# A nanobody against a Synechococcus helix-turn-helix protein

The surface covered by this nanobody belongs to a helix-turn-helix domain-containing protein from an unclassified Synechococcus. It consists of a charged loop, the end of the helix before it, and another helical stretch bearing both polar and nonpolar side chains.

Target sequence: MDTPQQWVAESEAAELLAIKNSTIRTMRRDRRLEPGTHWIYATGTPNGPVTYNVTAIRESMAQRTKEMVAAEAQRRAALRKEKQDSIETFSNDPSVRAGS

Starting nanobody: QVKLEESGGGSVQTGGSLRLTCAASGRTSNIFRVGWFRQAPGKEREFVSGIYWLSGGTGYADSVKGRFTISRDNAKNTVDLQMNSLKPEDTAIYYCAARVGFGGGVREEYYQYWGQGTQVTVSS

Predicted starting complex, target first:
């Protein structure tokens, strides 16, 4: 398991990730970025300065991207199968189809 | 926001099977992963199995690998846990939980939404 290598302020993190400051802040506040893993209170105080682990965020976004691409591929495959099955089931009872 | 409701709990004998269902409603497009957790009497709640909401990729705790299967039905917004070869040690309240954060850990503090729990009892 990789160890976080650097913790940087919001503006630097946003620049490194090629997104707006407001986007990274929203992702943190919406819990898309997880405390400890992706960001910390840098001084350990409530509502204090926040720093981000850009490496951890990149790893998470890469995995998210893989899952989104896989889901789209599955959706396209299911649509092709549904189209083929409706051709076949036109001559058969189409009432129930096993799904996953 | 996201609401989760478990069903399918009950009592079975050792070696039996049960299928739990978690029905998700509300803003389900925000879900990143769904997990099953369980809590035996006097013990802390522990991760059992998880599934990525969009892709269906799965993970399992070592204690249940090979016996439990997690699956999802995106058309119904449900996640199922098929539990086979049940042992008395599997006796617990089982909770469905959902998380919106993109991290990889399985700790319960990463999950924001929780069902009420369903009792599973495995008798000798």
């Amino acid at each position: 398991m990789d160890t976080p290598q650097q913790w940087v302020a919001e503006s630097e993190a946003a620049e490194l990730l090629a997104i707006k400051n407001s986007t990274i802040r929203t992702m943190r506040r919406d819990r898309r970025l997880e405390p400890g893993t992706h960001w910390i209170y840098a001084t350990g105080t409530p509502n204090g300065p926040v720093t981000y682990n850009v490496t951890a965020i990149r790893e998470s976004m890469a995995q998210r991207t893989k899952e989104m691409v896989a889901a789209e591929a599955q959706r396209r495959a299911a649509l092709r199968k549904e189209k083929q099955d409706s051709i076949e089931t036109f001559s058969n009872d189409p009432s129930v189809r096993a799904g996953s | 926001q996201v609401k989760l409701e478990e069903s399918g709990g009950g009592s079975v004998q050792t070696g039996g099977s049960l299928r739990l269902t978690c029905a998700a409603s509300g803003r389900t497009s925000n879900i990143f992963r769904v997990g099953w957790f369980r809590q035996a009497p006097g013990k802390e709640r522990e991760f059992v199995s998880g599934i990525y909401w969009l892709s269906g990729g799965t993970g399992y705790a070592d204690s249940v690998k090979g016996r439990f299967t997690i699956s999802r039905d995106n058309a119904k917004n449900t996640v199922d846990l098929q539990m086979n070869s049940l042992k008395p040690e599997d006796t617990a309240i089982y909770y469905c939980a959902a998380r919106v954060g993109f991290g990889g850990g399985v700790r319960e503090e990463y999950y924001q939404y929780w069902g009420q729990g369903t009792q599973v009892t495995v008798s000798s």

All structures and binding effects described here are inferred by computation, not observed in experiments. Residues are numbered sequentially along each chain, not by an antibody scheme. Each trial mutates the reference, meaning the best design so far, and is compared with it.

## Trial 1: Leu54Gly

Leu54, in the binder's CDR2, only grazes target Arg64, Glu67, Met68, Ala71 and Gln74. The glycine variant is a poorer predicted binder and is dropped. It cannot be placed reliably on the target. Even light contact may help here, or glycine may loosen the loop.

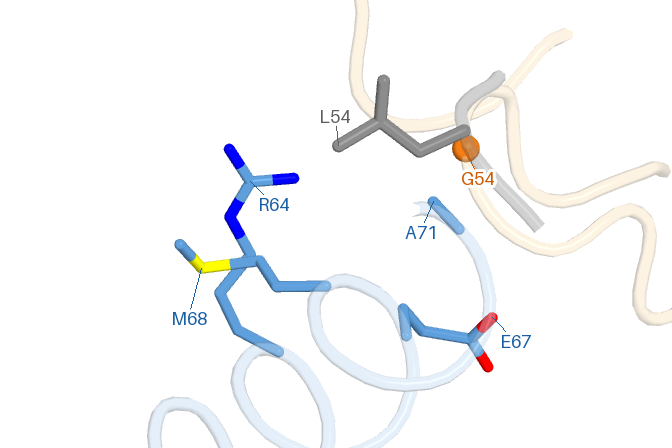
Leu54Gly beside target Arg64, Glu67, Met68 and Ala71, with the old side chain gray, the new residue orange and the target's residues blue. In every panel, a dashed line is a polar contact in that particular model; only those that persist from model to model count as bonds in the text.

## Trial 2: Tyr52Arg + Tyr110Arg

Tyr52 of CDR2 rests against target Glu67, and Tyr110 of CDR3 against target Glu34. Replacing both with arginine is predicted to be strongly deleterious, so the tyrosines stay. No dependable binding mode emerges. Despite the complementary charges, flexible arginines may be poor substitutes for flat rings.

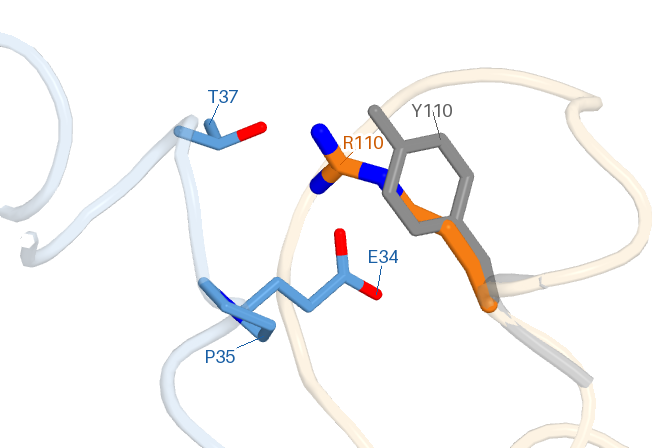
Tyr110Arg, overlaid on the reference pose, with target Glu34, Pro35 and Thr37.

## Trial 3: Asn30Ser

In CDR1, Asn30 hydrogen-bonds through its backbone to target Arg32. Serine is predicted to be neutral, and the reference stands. The bond persists, probably because it does not require the asparagine side chain.

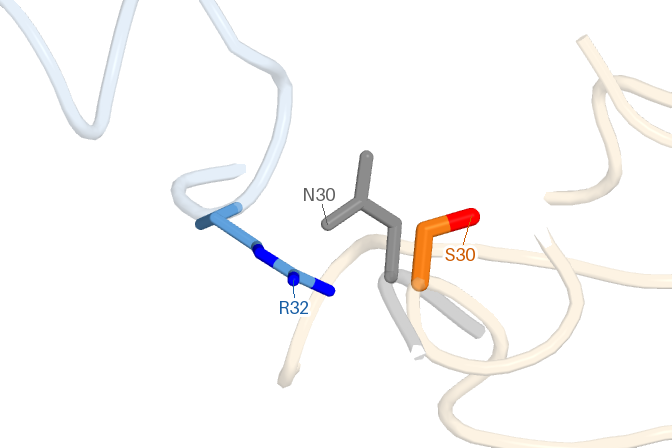
Asn30Ser next to target Arg32.

## Trial 4: Leu54Pro

Proline replaces binder Leu54, which lightly brushes the target helix between Arg64 and Gln74. The predicted effect is strongly negative, and leucine is retained. The variant's position on the target is uncertain. Proline restricts the backbone and lacks an amide hydrogen, so it may distort CDR2.

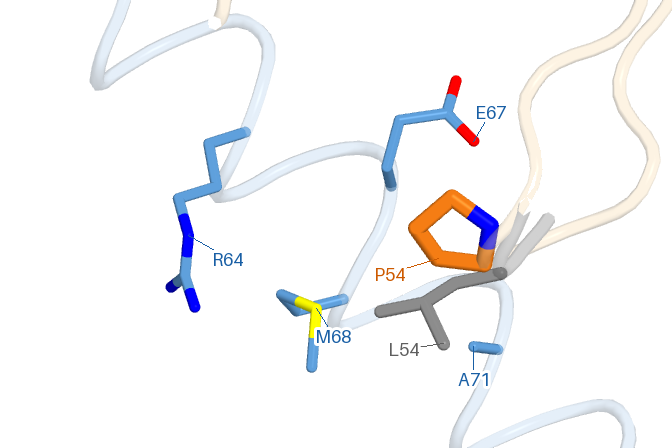
Leu54Pro with target Arg64, Glu67, Met68 and Ala71.

## Trial 5: Arg99Lys

Arg99 of CDR3 forms a salt bridge with target Glu34. Lysine is computed to be favorable, and this variant becomes the reference. The salt bridge remains, while binder Phe102 loses a backbone hydrogen bond to target Ser60. The smaller charged group may fit more easily, but the contacts do not explain the gain.

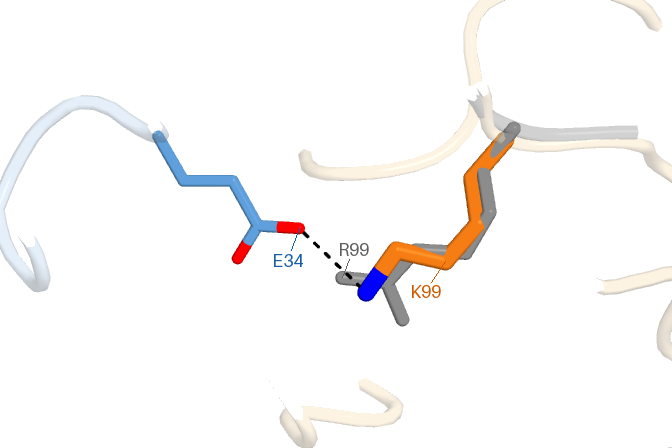
Arg99Lys beside target Glu34.

## Trial 6: Tyr52Ser + Ser55Leu

Both CDR2 residues lie against target Glu67. Ser55 also hydrogen-bonds to that glutamate and, through its backbone, to target Gln74. The double mutant is far inferior by the score and is discarded. Its contacts cannot be assigned with confidence. Losing the ring, losing the hydroxyl at 55 or adding bulk there could each be responsible.

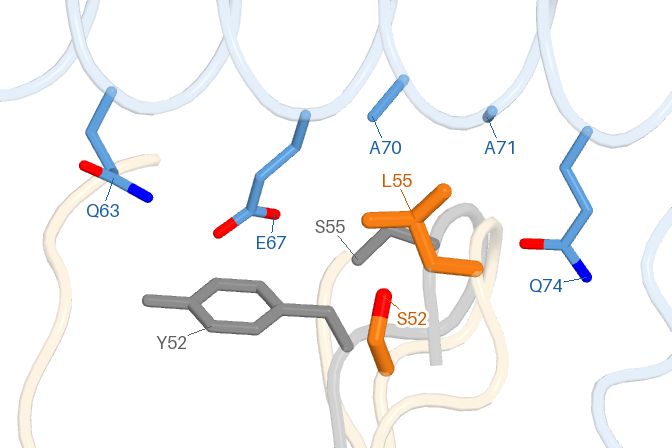
Tyr52Ser + Ser55Leu with target Gln63, Glu67, Ala70, Ala71 and Gln74.

## Trial 7: Phe102Trp

Phe102 of CDR3 nestles among target Met27, Arg32, Met61 and Arg64, and its backbone bonds to that of Arg32. Tryptophan leaves predicted binding about the same and is not adopted. It keeps these contacts and restores the backbone bond to target Ser60, while binder Tyr52 reaches target Gln63. The site appears to accommodate either ring.

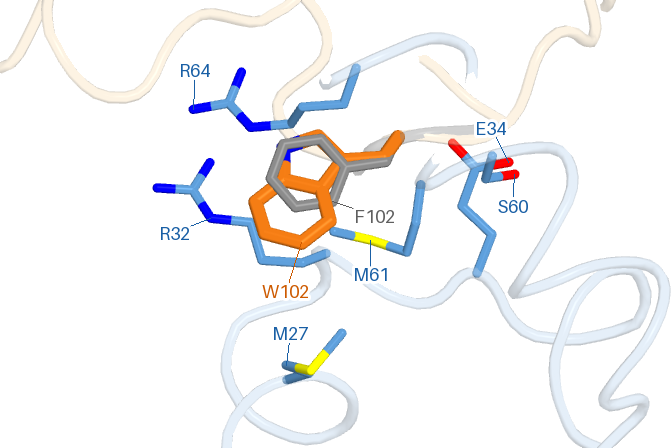
Phe102Trp among target Met27, Arg32, Ser60, Met61 and Arg64.

## Trial 8: Tyr110Arg

Binder Tyr110 leans on target Glu34 and hydrogen-bonds to target Thr37. Arginine is computed to be unfavorable, so tyrosine stays. Yet Arg110 makes a salt bridge with Glu34 and keeps the bond to Thr37. Ring packing may be worth more than another charge beside a glutamate already paired with binder Lys99.

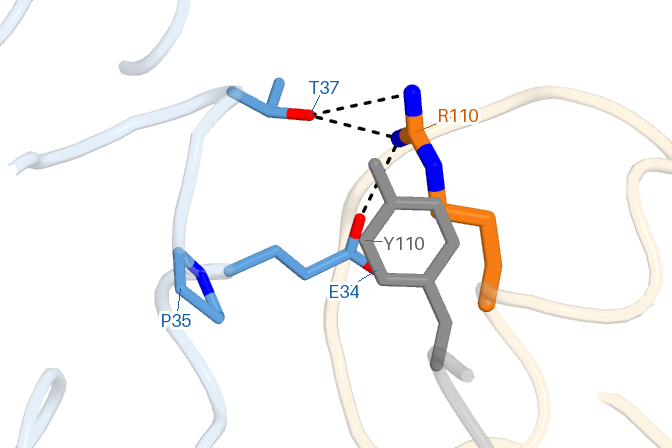
Tyr110Arg near target Glu34, Pro35 and Thr37.

## Trial 9: Asn30Arg + Phe32Tyr

In CDR1, the Asn30 backbone bonds to target Arg32, and Phe32 lies against target Arg64. Together the mutations are predicted to be beneficial, and both enter the reference.

Both contacts survive, and binder Arg30 adds a hydrogen bond to the backbone of target Asp30, despite nearing the like charge of target Arg32. Binder Tyr52 now meets target Gln63, and binder Leu54 settles onto target Met68 and Ala71, although binder Tyr110 loses its bond to target Thr37. The gain may reflect closer seating overall, and neither mutation can be credited alone.

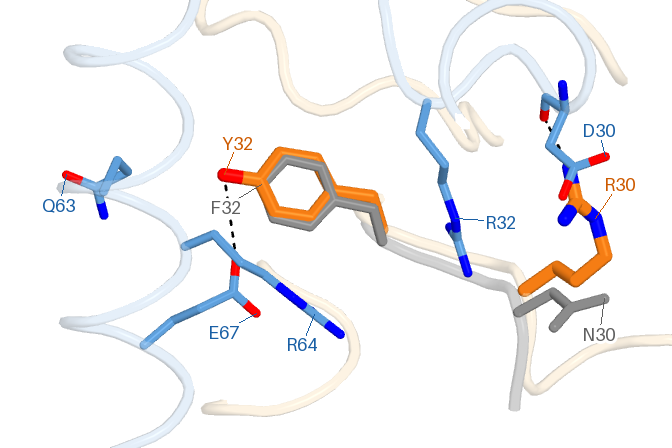
Asn30Arg + Phe32Tyr with target Asp30, Arg32, Gln63, Arg64 and Glu67.

## Trial 10: Arg30Lys + Tyr32Leu

Binder Arg30 bonds to target Asp30 and Arg32, while binder Tyr32 contacts target Arg64. This pair gives a much poorer predicted binder and is rejected. No trustworthy arrangement is found. Lysine may miss arginine's hydrogen-bond geometry, or leucine may lack the flat face that suits packing against an arginine.

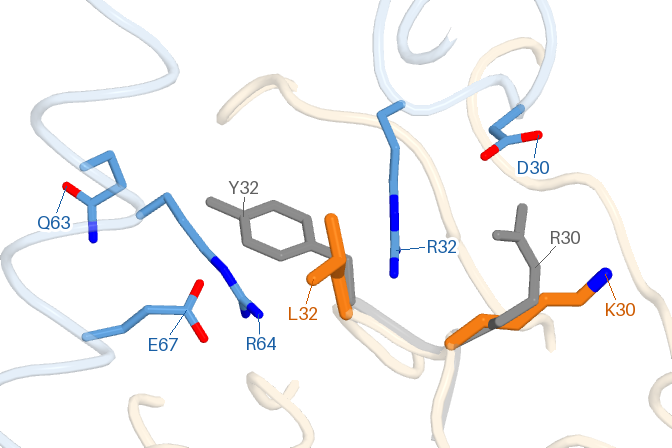
Arg30Lys + Tyr32Leu, overlaid on the reference pose, with target Asp30, Arg32 and Arg64.

## Trial 11: Val100Ala + Gly103Leu

Val100 of CDR3 touches target Arg31 and makes a backbone hydrogen bond to target Arg32. The backbone of binder Gly103 bonds to target Glu34. The pair is computed to be highly unfavorable, leaving the reference unchanged. The complex is too uncertain to read, but leucine may crowd a closely approaching backbone, or alanine may sacrifice useful packing.

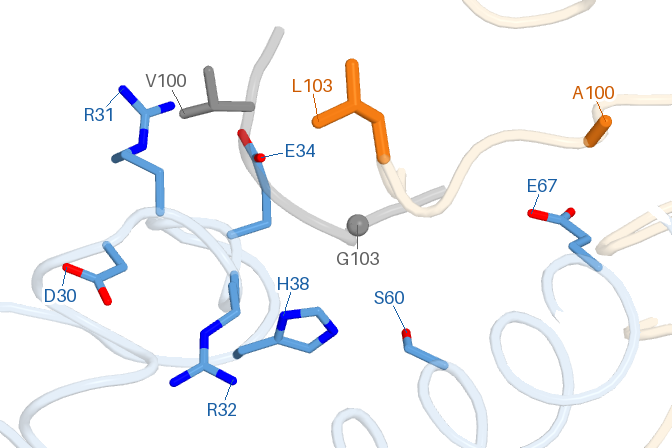
Val100Ala + Gly103Leu with target residues including Arg31, Arg32, Glu34 and His38.

## Trial 12: Tyr32Gly + Leu54Val

Binder Tyr32 rests on target Arg64, and binder Leu54 on target Met68 and Ala71. Shortening both has a large negative predicted effect, and neither mutation is kept. The nanobody has no well-defined placement, plausibly because it loses surface that supports it against the helix.

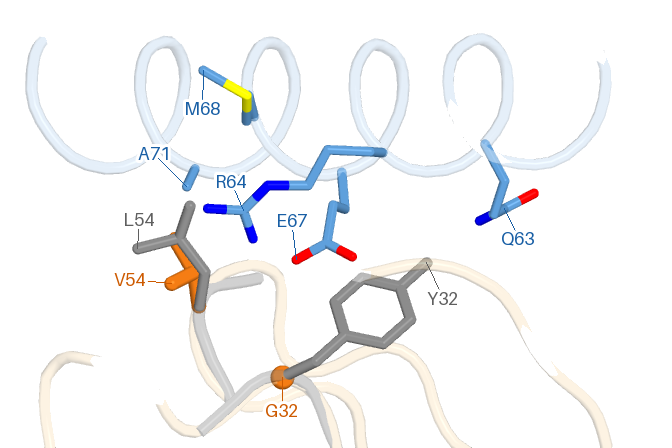
Tyr32Gly + Leu54Val, overlaid on the reference pose, with target Arg64, Met68 and Ala71.

## Trial 13: Phe102Trp + Gly105Ser

In this reference, binder Phe102 contacts target Arg32, Met61 and Arg64, with backbone bonds to Arg32 and Ser60. Gly105, also in CDR3, has no lasting contact with the target. The variant is superior by the score and becomes the reference.

Trp102 keeps those interactions and adds target Met27, while Ser105 likewise finds no steady partner. Binder Tyr110 gains hydrogen bonds to target Thr37 and the backbone of target Pro35, and the binder's framework Arg72 gains one to target Gln74. Tryptophan alone is neutral in Trial 7, so the benefit may come from serine shaping the loop, from the altered CDR1 background, or from a combination.

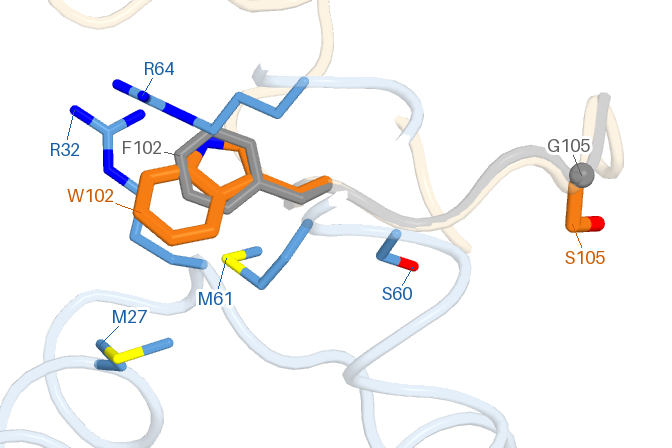
Phe102Trp + Gly105Ser with target Met27, Arg32, Ser60, Met61 and Arg64.

## Trial 14: Val100Trp

The backbone of binder Val100 bonds to target Arg32. Tryptophan here is predicted to be severely deleterious, and valine remains. Trp100 lies against target Arg31 and Arg32 and bonds to the backbone of target Asp30, but binder Arg30 loses its bonds to Asp30 and Arg32. The large ring seems to make its contacts by displacing a neighbor.

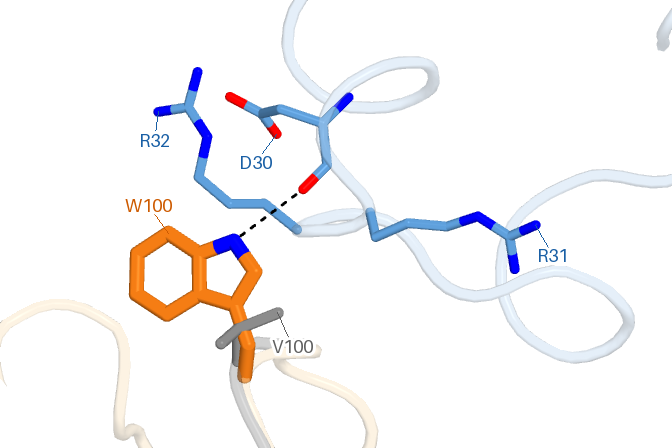
Val100Trp beside target Asp30, Arg31 and Arg32.

## Trial 15: Gly101Asp

Gly101 of CDR3 makes only glancing contact with target Arg31, Arg32 and Glu34. Aspartate yields a far poorer predicted binder and is set aside. No reliable binding geometry results. There may be no room for a side chain, or target Glu34 may repel the new charge.

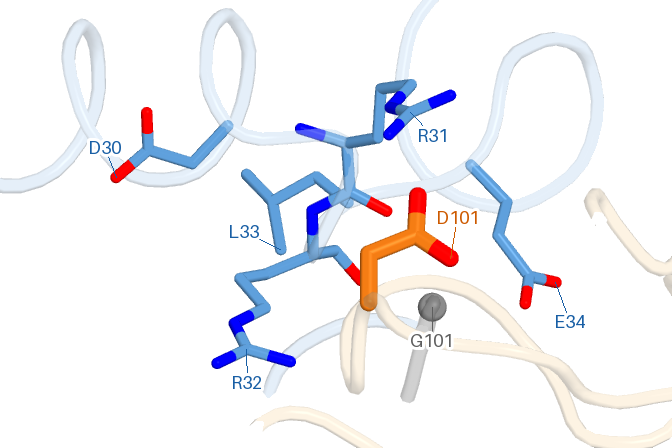
Gly101Asp, overlaid on the reference pose, with target Asp30 through Glu34.

## Trial 16: Ser55Val

Binder Ser55 touches and hydrogen-bonds to target Glu67, and its backbone bonds to target Gln74. By the score, valine is markedly inferior, so serine stays. Val55 contacts target Glu67, Ala70 and Ala71 and keeps the backbone bond, but has no hydroxyl for Glu67. Binder Tyr32, Tyr52 and Arg72 lose their contacts with target Arg64, Gln63 and Gln74, respectively, while binder Gln112 gains one with target Arg31. The branched side chain may shift the whole nanobody.

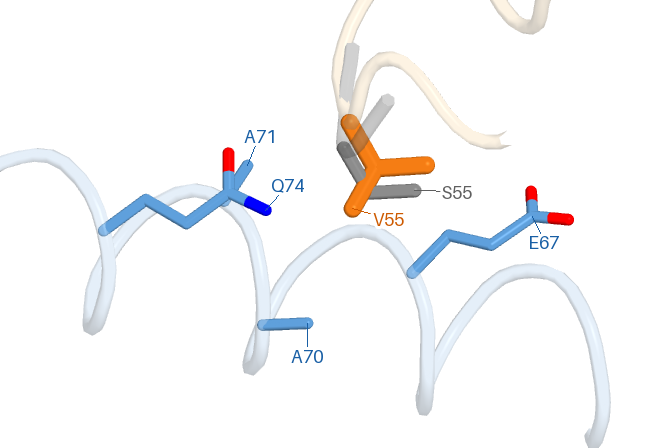
Ser55Val with target Glu67, Ala70, Ala71 and Gln74.

## What this target wants from a binder

The best design comes from Trial 13 and carries Asn30Arg + Phe32Tyr + Arg99Lys + Phe102Trp + Gly105Ser. It is a far better predicted binder than the starting nanobody, with a confidently modelled interface.

Final sequence: QVKLEESGGGSVQTGGSLRLTCAASGRTSRIYRVGWFRQAPGKEREFVSGIYWLSGGTGYADSVKGRFTISRDNAKNTVDLQMNSLKPEDTAIYYCAAKVGWGGSVREEYYQYWGQGTQVTVSS

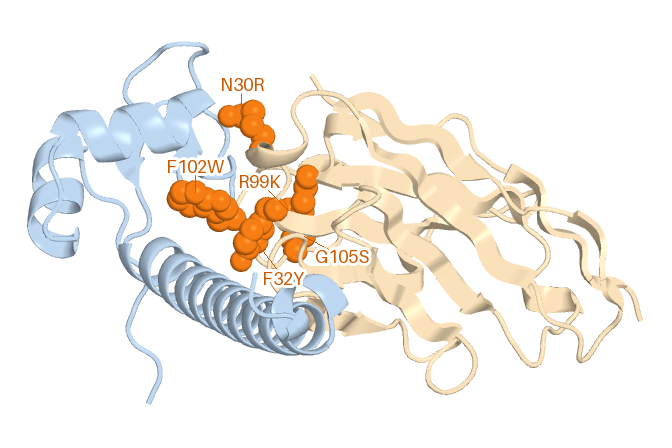
The final complex, with the target pale blue, the binder pale orange and the mutated side chains as orange spheres.

The predictions favor a CDR3 whose backbone hydrogen-bonds along the target loop, with valine at 100 and glycines at 101 and 103. An aromatic residue at binder position 102 sits among target Met27, Arg32, Met61 and Arg64, and the best version pairs tryptophan there with Ser105. Beside target Glu34, binder Lys99 and Tyr110 are each preferred to arginine.

In CDR1, the favored pair is Arg30, reaching the backbone of target Asp30, and Tyr32, lying on target Arg64. In CDR2, the predictions support keeping the Tyr52 ring and the small, polar Ser55 at target Glu67, with Leu54 against the helix.

They argue against glycine or proline at binder position 54, valine at 55, tryptophan at 100 and aspartate at 101. On this surface, an added salt bridge or hydrophobic contact can accompany weaker predicted binding when existing interactions are given up for it.